# Tuning a minibinder against a Cystobacterineae peptidase domain

The target is a peptidase S24/S26A/S26B/S26C domain-containing protein from Cystobacterineae, and the sequence used here may be just one domain of it.

Target sequence: MGWMTDALQALTQGKDITVRPRGGSMRGVIEDNQPVTLAPVSPLEVRAGDVVFVRWKGGALLHLVKDATPERVLIGNALGRINGWARRSDVLGRVARIHPRTSGP

Starting binder, 73 residues: SVREQARRFLKNILDPDIDYRSKDLYIDEIEEDGEIYYTVKAYDPKKKRIIATFEMELDGGRYFLTDAYLEYR

Structure prediction before any mutation:
């Protein structure tokens, strides 16, 4: 079972979860397979600079909030590319802690 | 199917009213550490270029769109 399914389950239950996301789109902020703790977040508390786990266009992304309005957040990666706007209500959680890469397997 | 799900994500990314042709989607399957994900490039035959690139992952029996970009503005 993959980290996205686990995160979806935990966050929708109001629980924190530590996962190891894959990929290079967040390089410089979160490295491939680096452990991060995701925590539930009130939609109103999300702000630019947060890394969020967010439903967007039928999918789920773990990316940066680049800008925000009262209703929406602009989602993009750490390499300077923009995905687009997502509703604040679709933010499932945010990164509360980024752990050192040497914390294991 | 993978191709059918990719077409659905493409409609969400670009335009839900356009019937994107299956043959204009280039899909690569990648397996790493027991996980399967797909990179998808959508070709526009009128513009003769890739207009969108996205990734989707099979996770827990479901496809998740995990990244997407318009390659053309």
């Amino acid at each position: 079972m993959g980290w996205m399914t686990d995160a979806l389950q935990a966050l929708t239950q109001g629980k924190d979860i530590t996962v190891r996301p894959r990929g290079g789109s967040m390089r410089g902020v979160i490295e491939d397979n680096q452990p991060v703790t995701l925590a539930p977040v009130s939609p109103l508390e999300v702000r630019a600079g947060d890394v969020v786990f967010v439903r967007w266009k039928g999918g789920a992304l773990l990316h940066l909030v680049k800008d925000a309005t009262p209703e929406r957040v602009l989602i993009g990666n750490a390499l300077g590319r923009i995905n687009g706007w997502a509703r604040r209500s679709d933010v499932l959680g945010r990164v509360a802690r980024i752990h050192p890469r040497t914390s294991g397997p | 199917s993978v191709r059918e799900q990719a077409r659905r994500f493409l409609k969400n990314i670009l335009d839900p009213d356009i019937d994107y042709r299956s043959k204009d989607l280039y899909i690569d399957e990648i397996e790493e550490d027991g996980e399967i994900y797909y990179t998808v490039k959508a070709y526009d035959p009128k513009k003769k270029r890739i207009i969108a690139t996205f990734e989707m992952e099979l996770d827990g029996g479901r496809y998740f769109l995990t990244d997407a970009y318009l390659e053309y503005r």

The site on the target includes the helix at the start of the chain (W3, M4, T5, L8), the strands and turn from W56 to H63, and a patch formed by N77, R81, I82 and N83. Target R22 sits on a loop at the site.

All structures and changes in binding described here are computed, not measured. Each step makes one or more swaps in the binder and compares the result with the best design so far, called the reference.

## 1. F9I

Problem: Binder F9, in the first helix, only grazes target K57 and G58. What happens with isoleucine there?

Solution: The variant is predicted to bind more weakly, so the starting design remains the reference. No reliable bound arrangement emerges. The ring may help support the binder's fold, though its faint target contacts do not settle the matter.

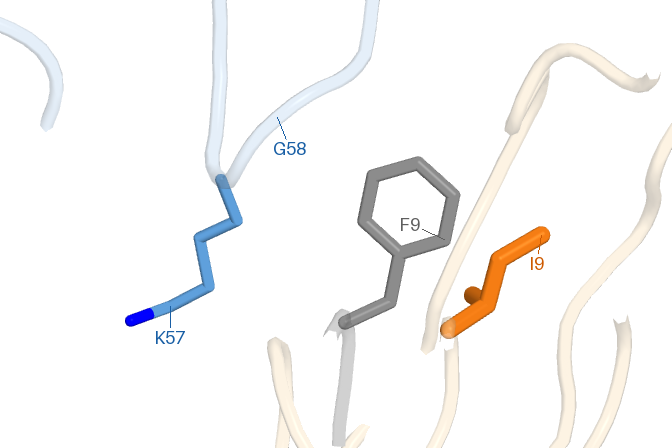
F9I near target K57 and G58, with the old side chain in gray, the new one in orange and target residues in blue. Each close-up shows one of several predicted models, with close polar atoms joined by dashes; a bond that most other predictions lack is treated as absent in the text.

## 2. Y20A

Problem: Binder Y20 lies in a loop and has no lasting contact with the target. What does trimming it to alanine do?

Solution: This design is predicted to bind much more tightly and becomes the reference, so Y20A carries forward. A20 does not reach the target either. Elsewhere, binder Y69 gains packing against target N83, while binder N12 loses its packing against target K57. The effect is presumably indirect, and these small shifts do not explain its size.

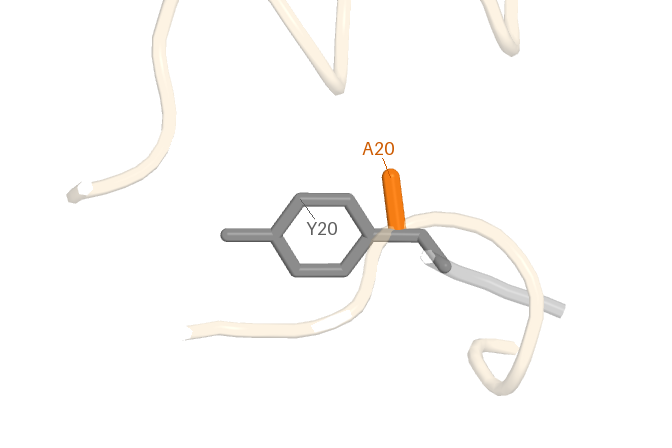
Y20A, with no target residue close enough to draw.

## 3. E31V

Problem: Binder E31, on the first strand, also makes no steady target contact. Does replacing its charge with valine matter?

Solution: The swap is predicted to be harmless, with no real gain, and the reference stays. V31 is likewise out of contact, which probably explains the indifference.

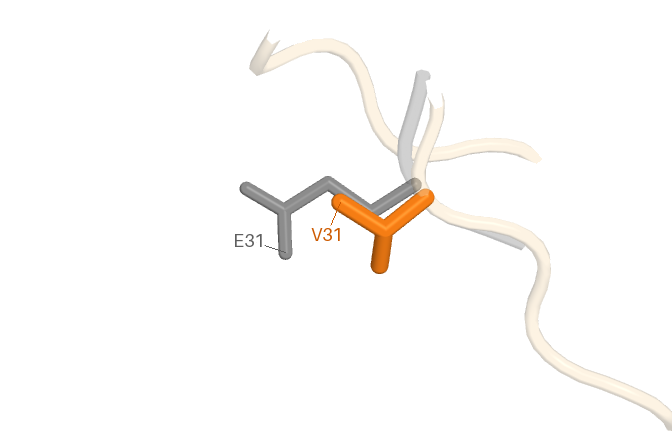
E31V, with no target residue near enough to show.

## 4. D59L, L65Y and E71Y

Problem: Binder D59 packs against target G2 and M4 and hydrogen bonds to the backbone of W3, M4 and T5, as well as to the T5 side chain. Binder L65 packs against target K57 and G59 and pairs backbones with A60. Binder E71 forms a salt bridge with target R81. How do leucine at 59 and tyrosines at 65 and 71 fare together?

Solution: The trio is predicted to be very harmful and is dropped. The model cannot place the binder with confidence. Losing the carboxylates or crowding the paired strand could each contribute, and this step cannot separate them.

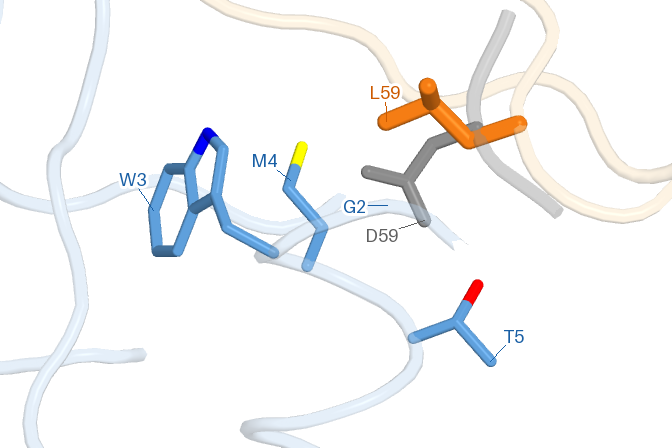
D59L laid onto the earlier design's pose, beside target G2, W3, M4 and T5.

## 5. N12D, L65I and Y69E

Problem: In the reference, binder N12 brushes target K57 and G58, and binder L65 lies against target K57, G59 and A60. Binder Y69 hydrogen bonds to target N77 and packs against R81, I82 and N83. What follows from making 12 and 69 acidic and putting isoleucine at 65?

Solution: The design is predicted to bind far more weakly, leaving the reference unchanged. There is no dependable pose to inspect. Glutamate might seem a match for target R81, but it gives up the ring's broad packing surface. That is one possible cause among the three swaps.

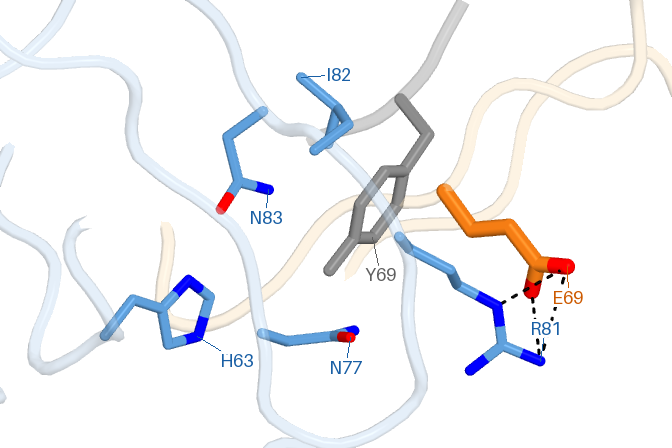
Y69E among target H63, N77, R81, I82 and N83.

## 6. T66I

Problem: Binder T66, on the fourth strand, rests against target M4. How does the more hydrophobic isoleucine compare?

Solution: T66I is predicted to be harmful and is not kept. I66 still packs against target M4, but neighboring binder L65 loses its packing against target G59. The extra bulk may nudge the strand out of its close fit.

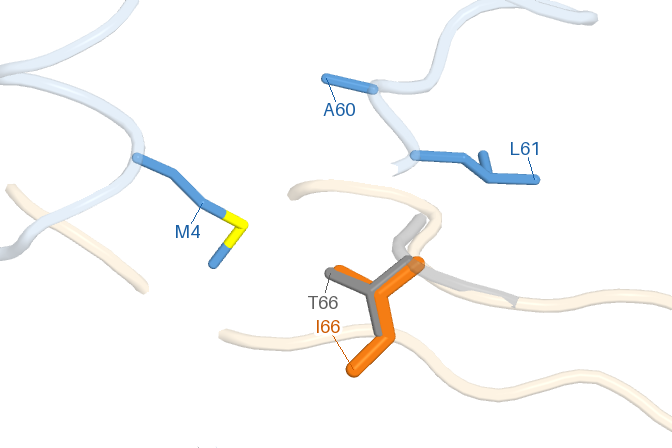
T66I with target M4, A60 and L61.

## 7. R62L

Problem: Binder R62, also on the fourth strand, holds no steady contact with the target. What is the effect of leucine?

Solution: The variant is predicted to bind more weakly, and the reference stands. L62 makes no contact either, and a hydrogen bond from the backbone of binder E32 to target R22 disappears. The contacts offer no clear link between the swap and that loss.

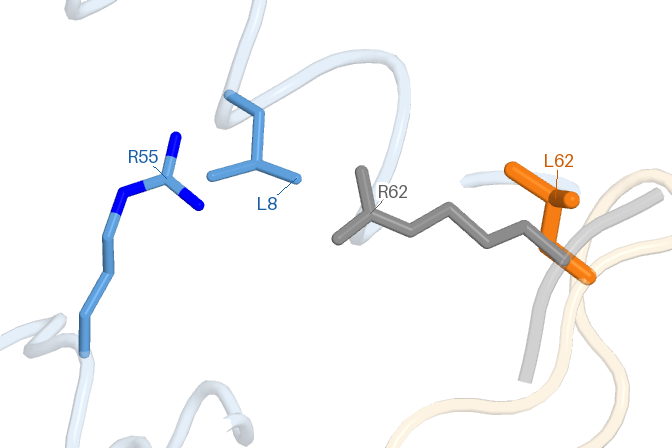
R62L with target L8 and R55.

## 8. D59N

Problem: Binder D59, on the third strand, hydrogen bonds to the backbone of target W3, M4 and T5. What happens with asparagine, which has nearly the same shape but no charge?

Solution: Even this small change is predicted to be very harmful, so D59 stays. No trustworthy complex is found. The first turn of a helix exposes backbone NH groups and carries a partial positive charge, and a carboxylate is well suited to cap it. Asparagine loses the charge and trades an accepting oxygen for a donor, which likely spoils that cap.

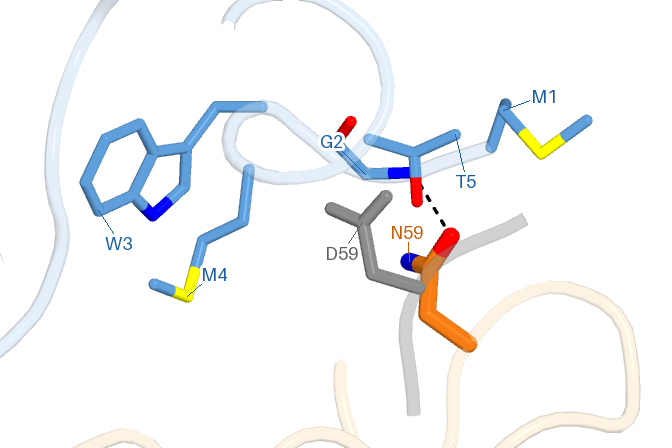
D59N beside target M1, G2, W3, M4 and T5.

## 9. D59M

Problem: Besides its hydrogen bonds, binder D59 packs against target G2 and M4. What does a flexible, nonpolar methionine do here?

Solution: This variant is predicted to bind much more weakly and is set aside. Its placement on the target is uncertain. Methionine offers packing surface but probably cannot satisfy the exposed backbone at the tip of the target helix.

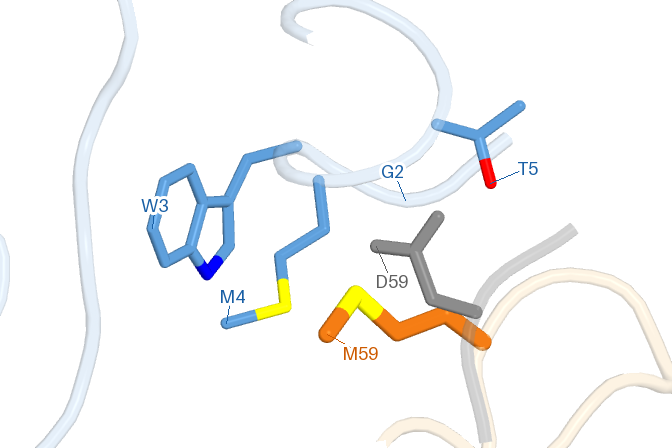
D59M next to target G2, W3, M4 and T5.

## 10. Y69R

Problem: Binder Y69 lies across target R81, I82 and N83 and hydrogen bonds to N77. How does arginine fare in its place?

Solution: Y69R is predicted to be very harmful, and the reference holds. R69 still packs against target R81, but brings like charges together and lacks tyrosine's other contacts. Target R81 trades its salt bridge with binder E71 for one with binder D67, and binder N12 regains packing against target K57. Repulsion and the missing ring likely outweigh those gains.

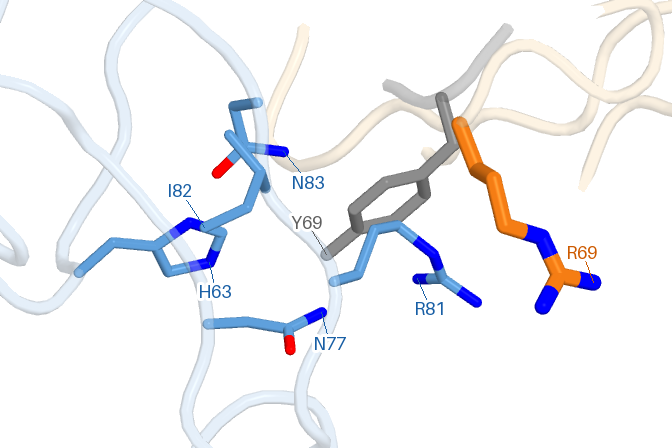
Y69R with target H63, N77, R81, I82 and N83.

## 11. F9L

Problem: In the current reference, binder F9 just skims target G58. What about leucine, which generally suits helices better than isoleucine?

Solution: Leucine too is predicted to bind more weakly, so F9 remains. L9 has no steady target contact. Packing is lost between binder L65 and target G59, and between binder A68 and target W56. Since both smaller side chains fall short, the ring may help hold the binder's fourth strand in position.

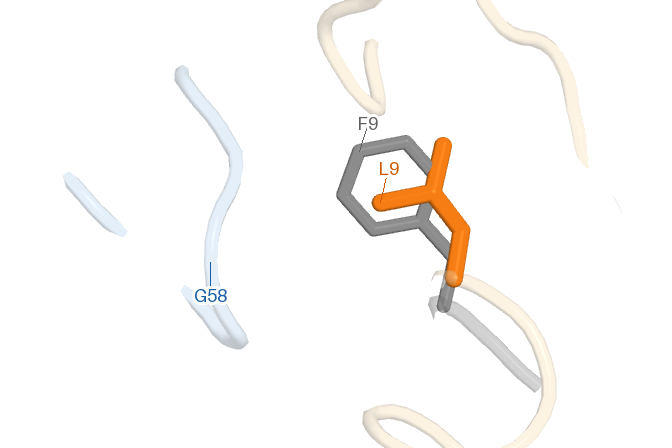
F9L near target G58.

## 12. N12D

Problem: Binder N12, in the first helix, lightly touches target K57 and G58. What does aspartate do on its own, so near a lysine?

Solution: The swap is predicted to be harmful and is discarded. D12 only grazes target K57 and forms no salt bridge. Binder L65 also loses packing against target G59, as does binder Y69 against target N83. In the starting design, N12 hydrogen bonds to the backbone of target K57, so the amide's ability to donate may matter more than a nearby opposite charge. The drop is smaller than in step 5, suggesting that the other swaps added to the damage there.

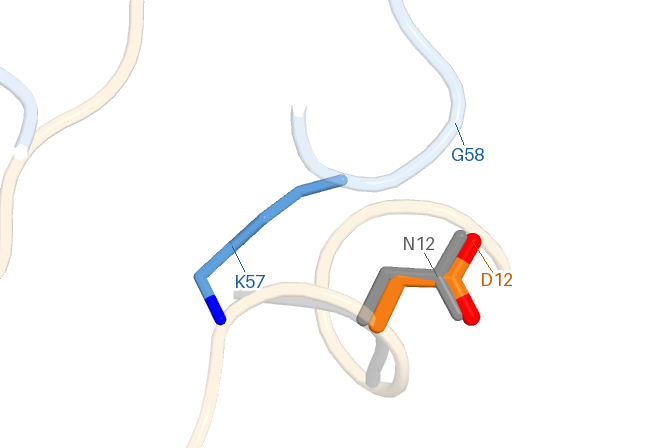
N12D beside target K57 and G58.

## 13. E71Y

Problem: Binder E71, in a loop near the chain's end, forms a salt bridge with target R81. What happens when tyrosine is the only change?

Solution: The design is predicted to bind far more weakly, so E71 is retained. Y71 packs against target R81, but the binder shifts position and its L65 loses packing against target K57. The charge pair appears to anchor this end of the interface in a way the ring cannot. This swap alone causes a large drop, although that does not clear its partners in step 4.

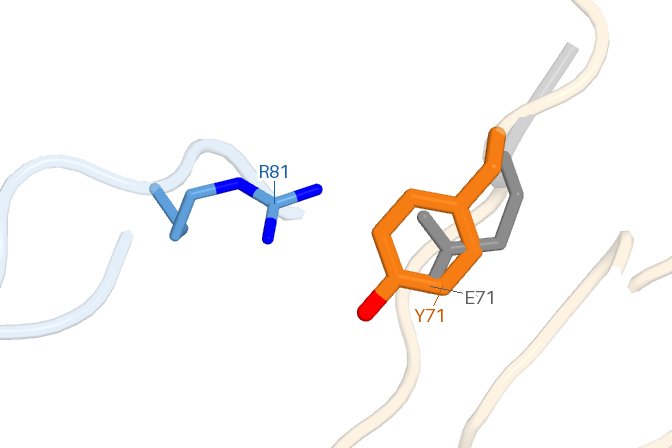
E71Y with target R81.

## 14. E57L

Problem: Binder E57, on the third strand, makes only glancing contact with target W3 and M4. How does leucine compare?

Solution: E57L is predicted to be very helpful and joins Y20A in the new reference. L57 packs against both target W3 and M4, whose nonpolar side chains likely suit leucine better than a charged group. The gain comes despite the loss of hydrogen bonds from the backbones of binder E32 and D59 to target R22 and T5, respectively, and of packing between binder L65 and target K57.

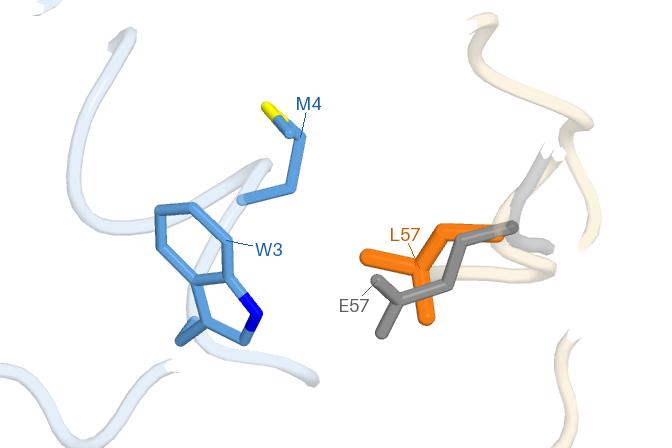
E57L beside target W3 and M4.

## 15. D24K, K41Y and M56I

Problem: Binder D24, K41 and M56 sit on the first, second and third strands, none in steady contact with the target. What comes of changing them to lysine, tyrosine and isoleucine?

Solution: Together they give a design that is predicted to bind more tightly, and all three enter the reference. None of the new side chains contacts the target steadily. However, binder N12 packs against target K57 again, and binder Y37 now hydrogen bonds to target W3 and packs against R22. Tyrosine and isoleucine both favor strands and may firm up the sheet, but no single swap can be credited.

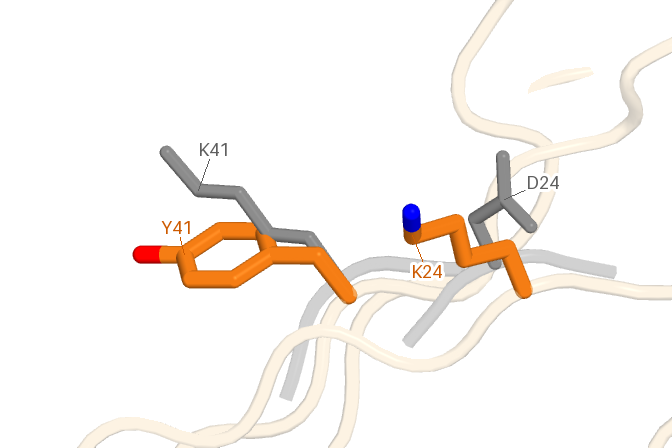
D24K and K41Y, with no target residue close enough to draw.

## 16. N12Y, E35S and Y69L

Problem: Binder N12 now packs against target K57 and hydrogen bonds to its backbone. Binder E35 grazes target W3 and R22, and binder Y69 still engages target N77, R81, I82 and N83. How do tyrosine, serine and leucine fare at these respective positions?

Solution: The combination is predicted to be very harmful and is not adopted. No convincing bound structure results. Leucine cannot supply the hydrogen bond of Y69, and tyrosine may be too large for position 12, but the individual effects are unknown.

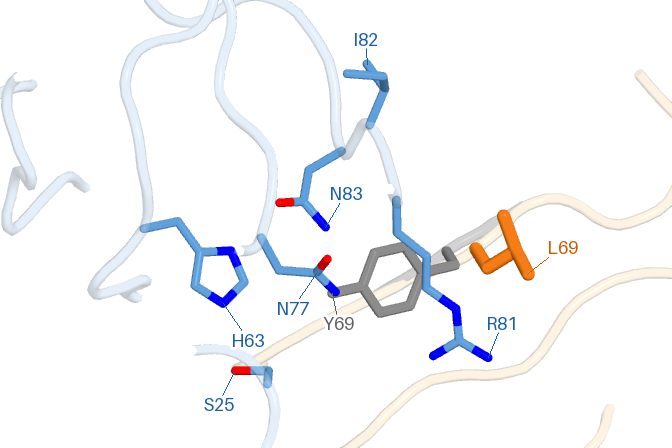
Y69L with target S25, H63, N77, R81, I82 and N83.

## 17. D59Y

Problem: Binder D59 packs against target G2, M4 and T5 while hydrogen bonding to the start of the target helix. What does tyrosine, with its ring and hydroxyl, do here?

Solution: The variant is predicted to bind much more weakly, and the reference is unchanged. The model again finds no reliable placement. Like asparagine and methionine, tyrosine lacks the compact, charged group that seems to fit this helix tip.

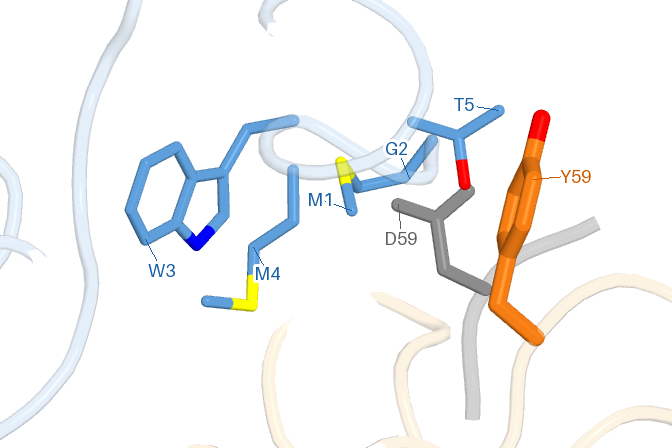
D59Y beside target M1, G2, W3, M4 and T5.

## The final design

The best design overall is the reference from step 15, carrying Y20A, D24K, K41Y, M56I and E57L. It is predicted to bind much more tightly than the starting binder, and its interface is modelled with confidence.

Final sequence: SVREQARRFLKNILDPDIDARSKKLYIDEIEEDGEIYYTVYAYDPKKKRIIATFEILLDGGRYFLTDAYLEYR

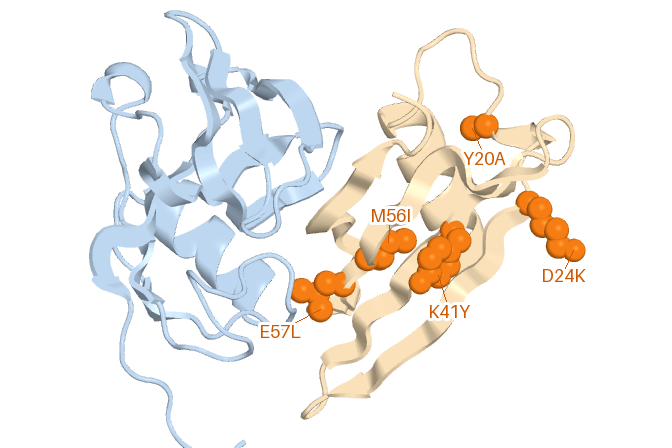
The final complex, with the target in pale blue, the binder in pale orange and side chains that differ from the start as orange spheres.

## What this target wants from a binder

At the target's first helix, the predictions favor aspartate at binder position 59 to cap the backbone, with leucine at 57 against target W3 and M4. Binder F64 adds packing against target M4 and L8.

Along the fourth strand, binder L65 pairs backbones with target A60, binder A68 packs against target W56, and binder D67 and A68 hydrogen bond to target N83. Around target R81, the predictions favor tyrosine at binder position 69 and a negative charge at 71. At the edges, they favor a neutral amide at binder position 12 beside target K57. Binder E32, D33 and Y37 surround target R22, although swaps at those positions are untested.

The changes most strongly disfavored are removing the carboxylate at binder position 59 or 71 and placing arginine at 69. Smaller aliphatic residues at 9, aspartate at 12, leucine at 62 and isoleucine at 66 are also predicted to weaken binding. Positions away from the target deserve attention too: the predictions favor alanine at 20 and the combination of K24, Y41 and I56, probably through their effects on the binder's own shape.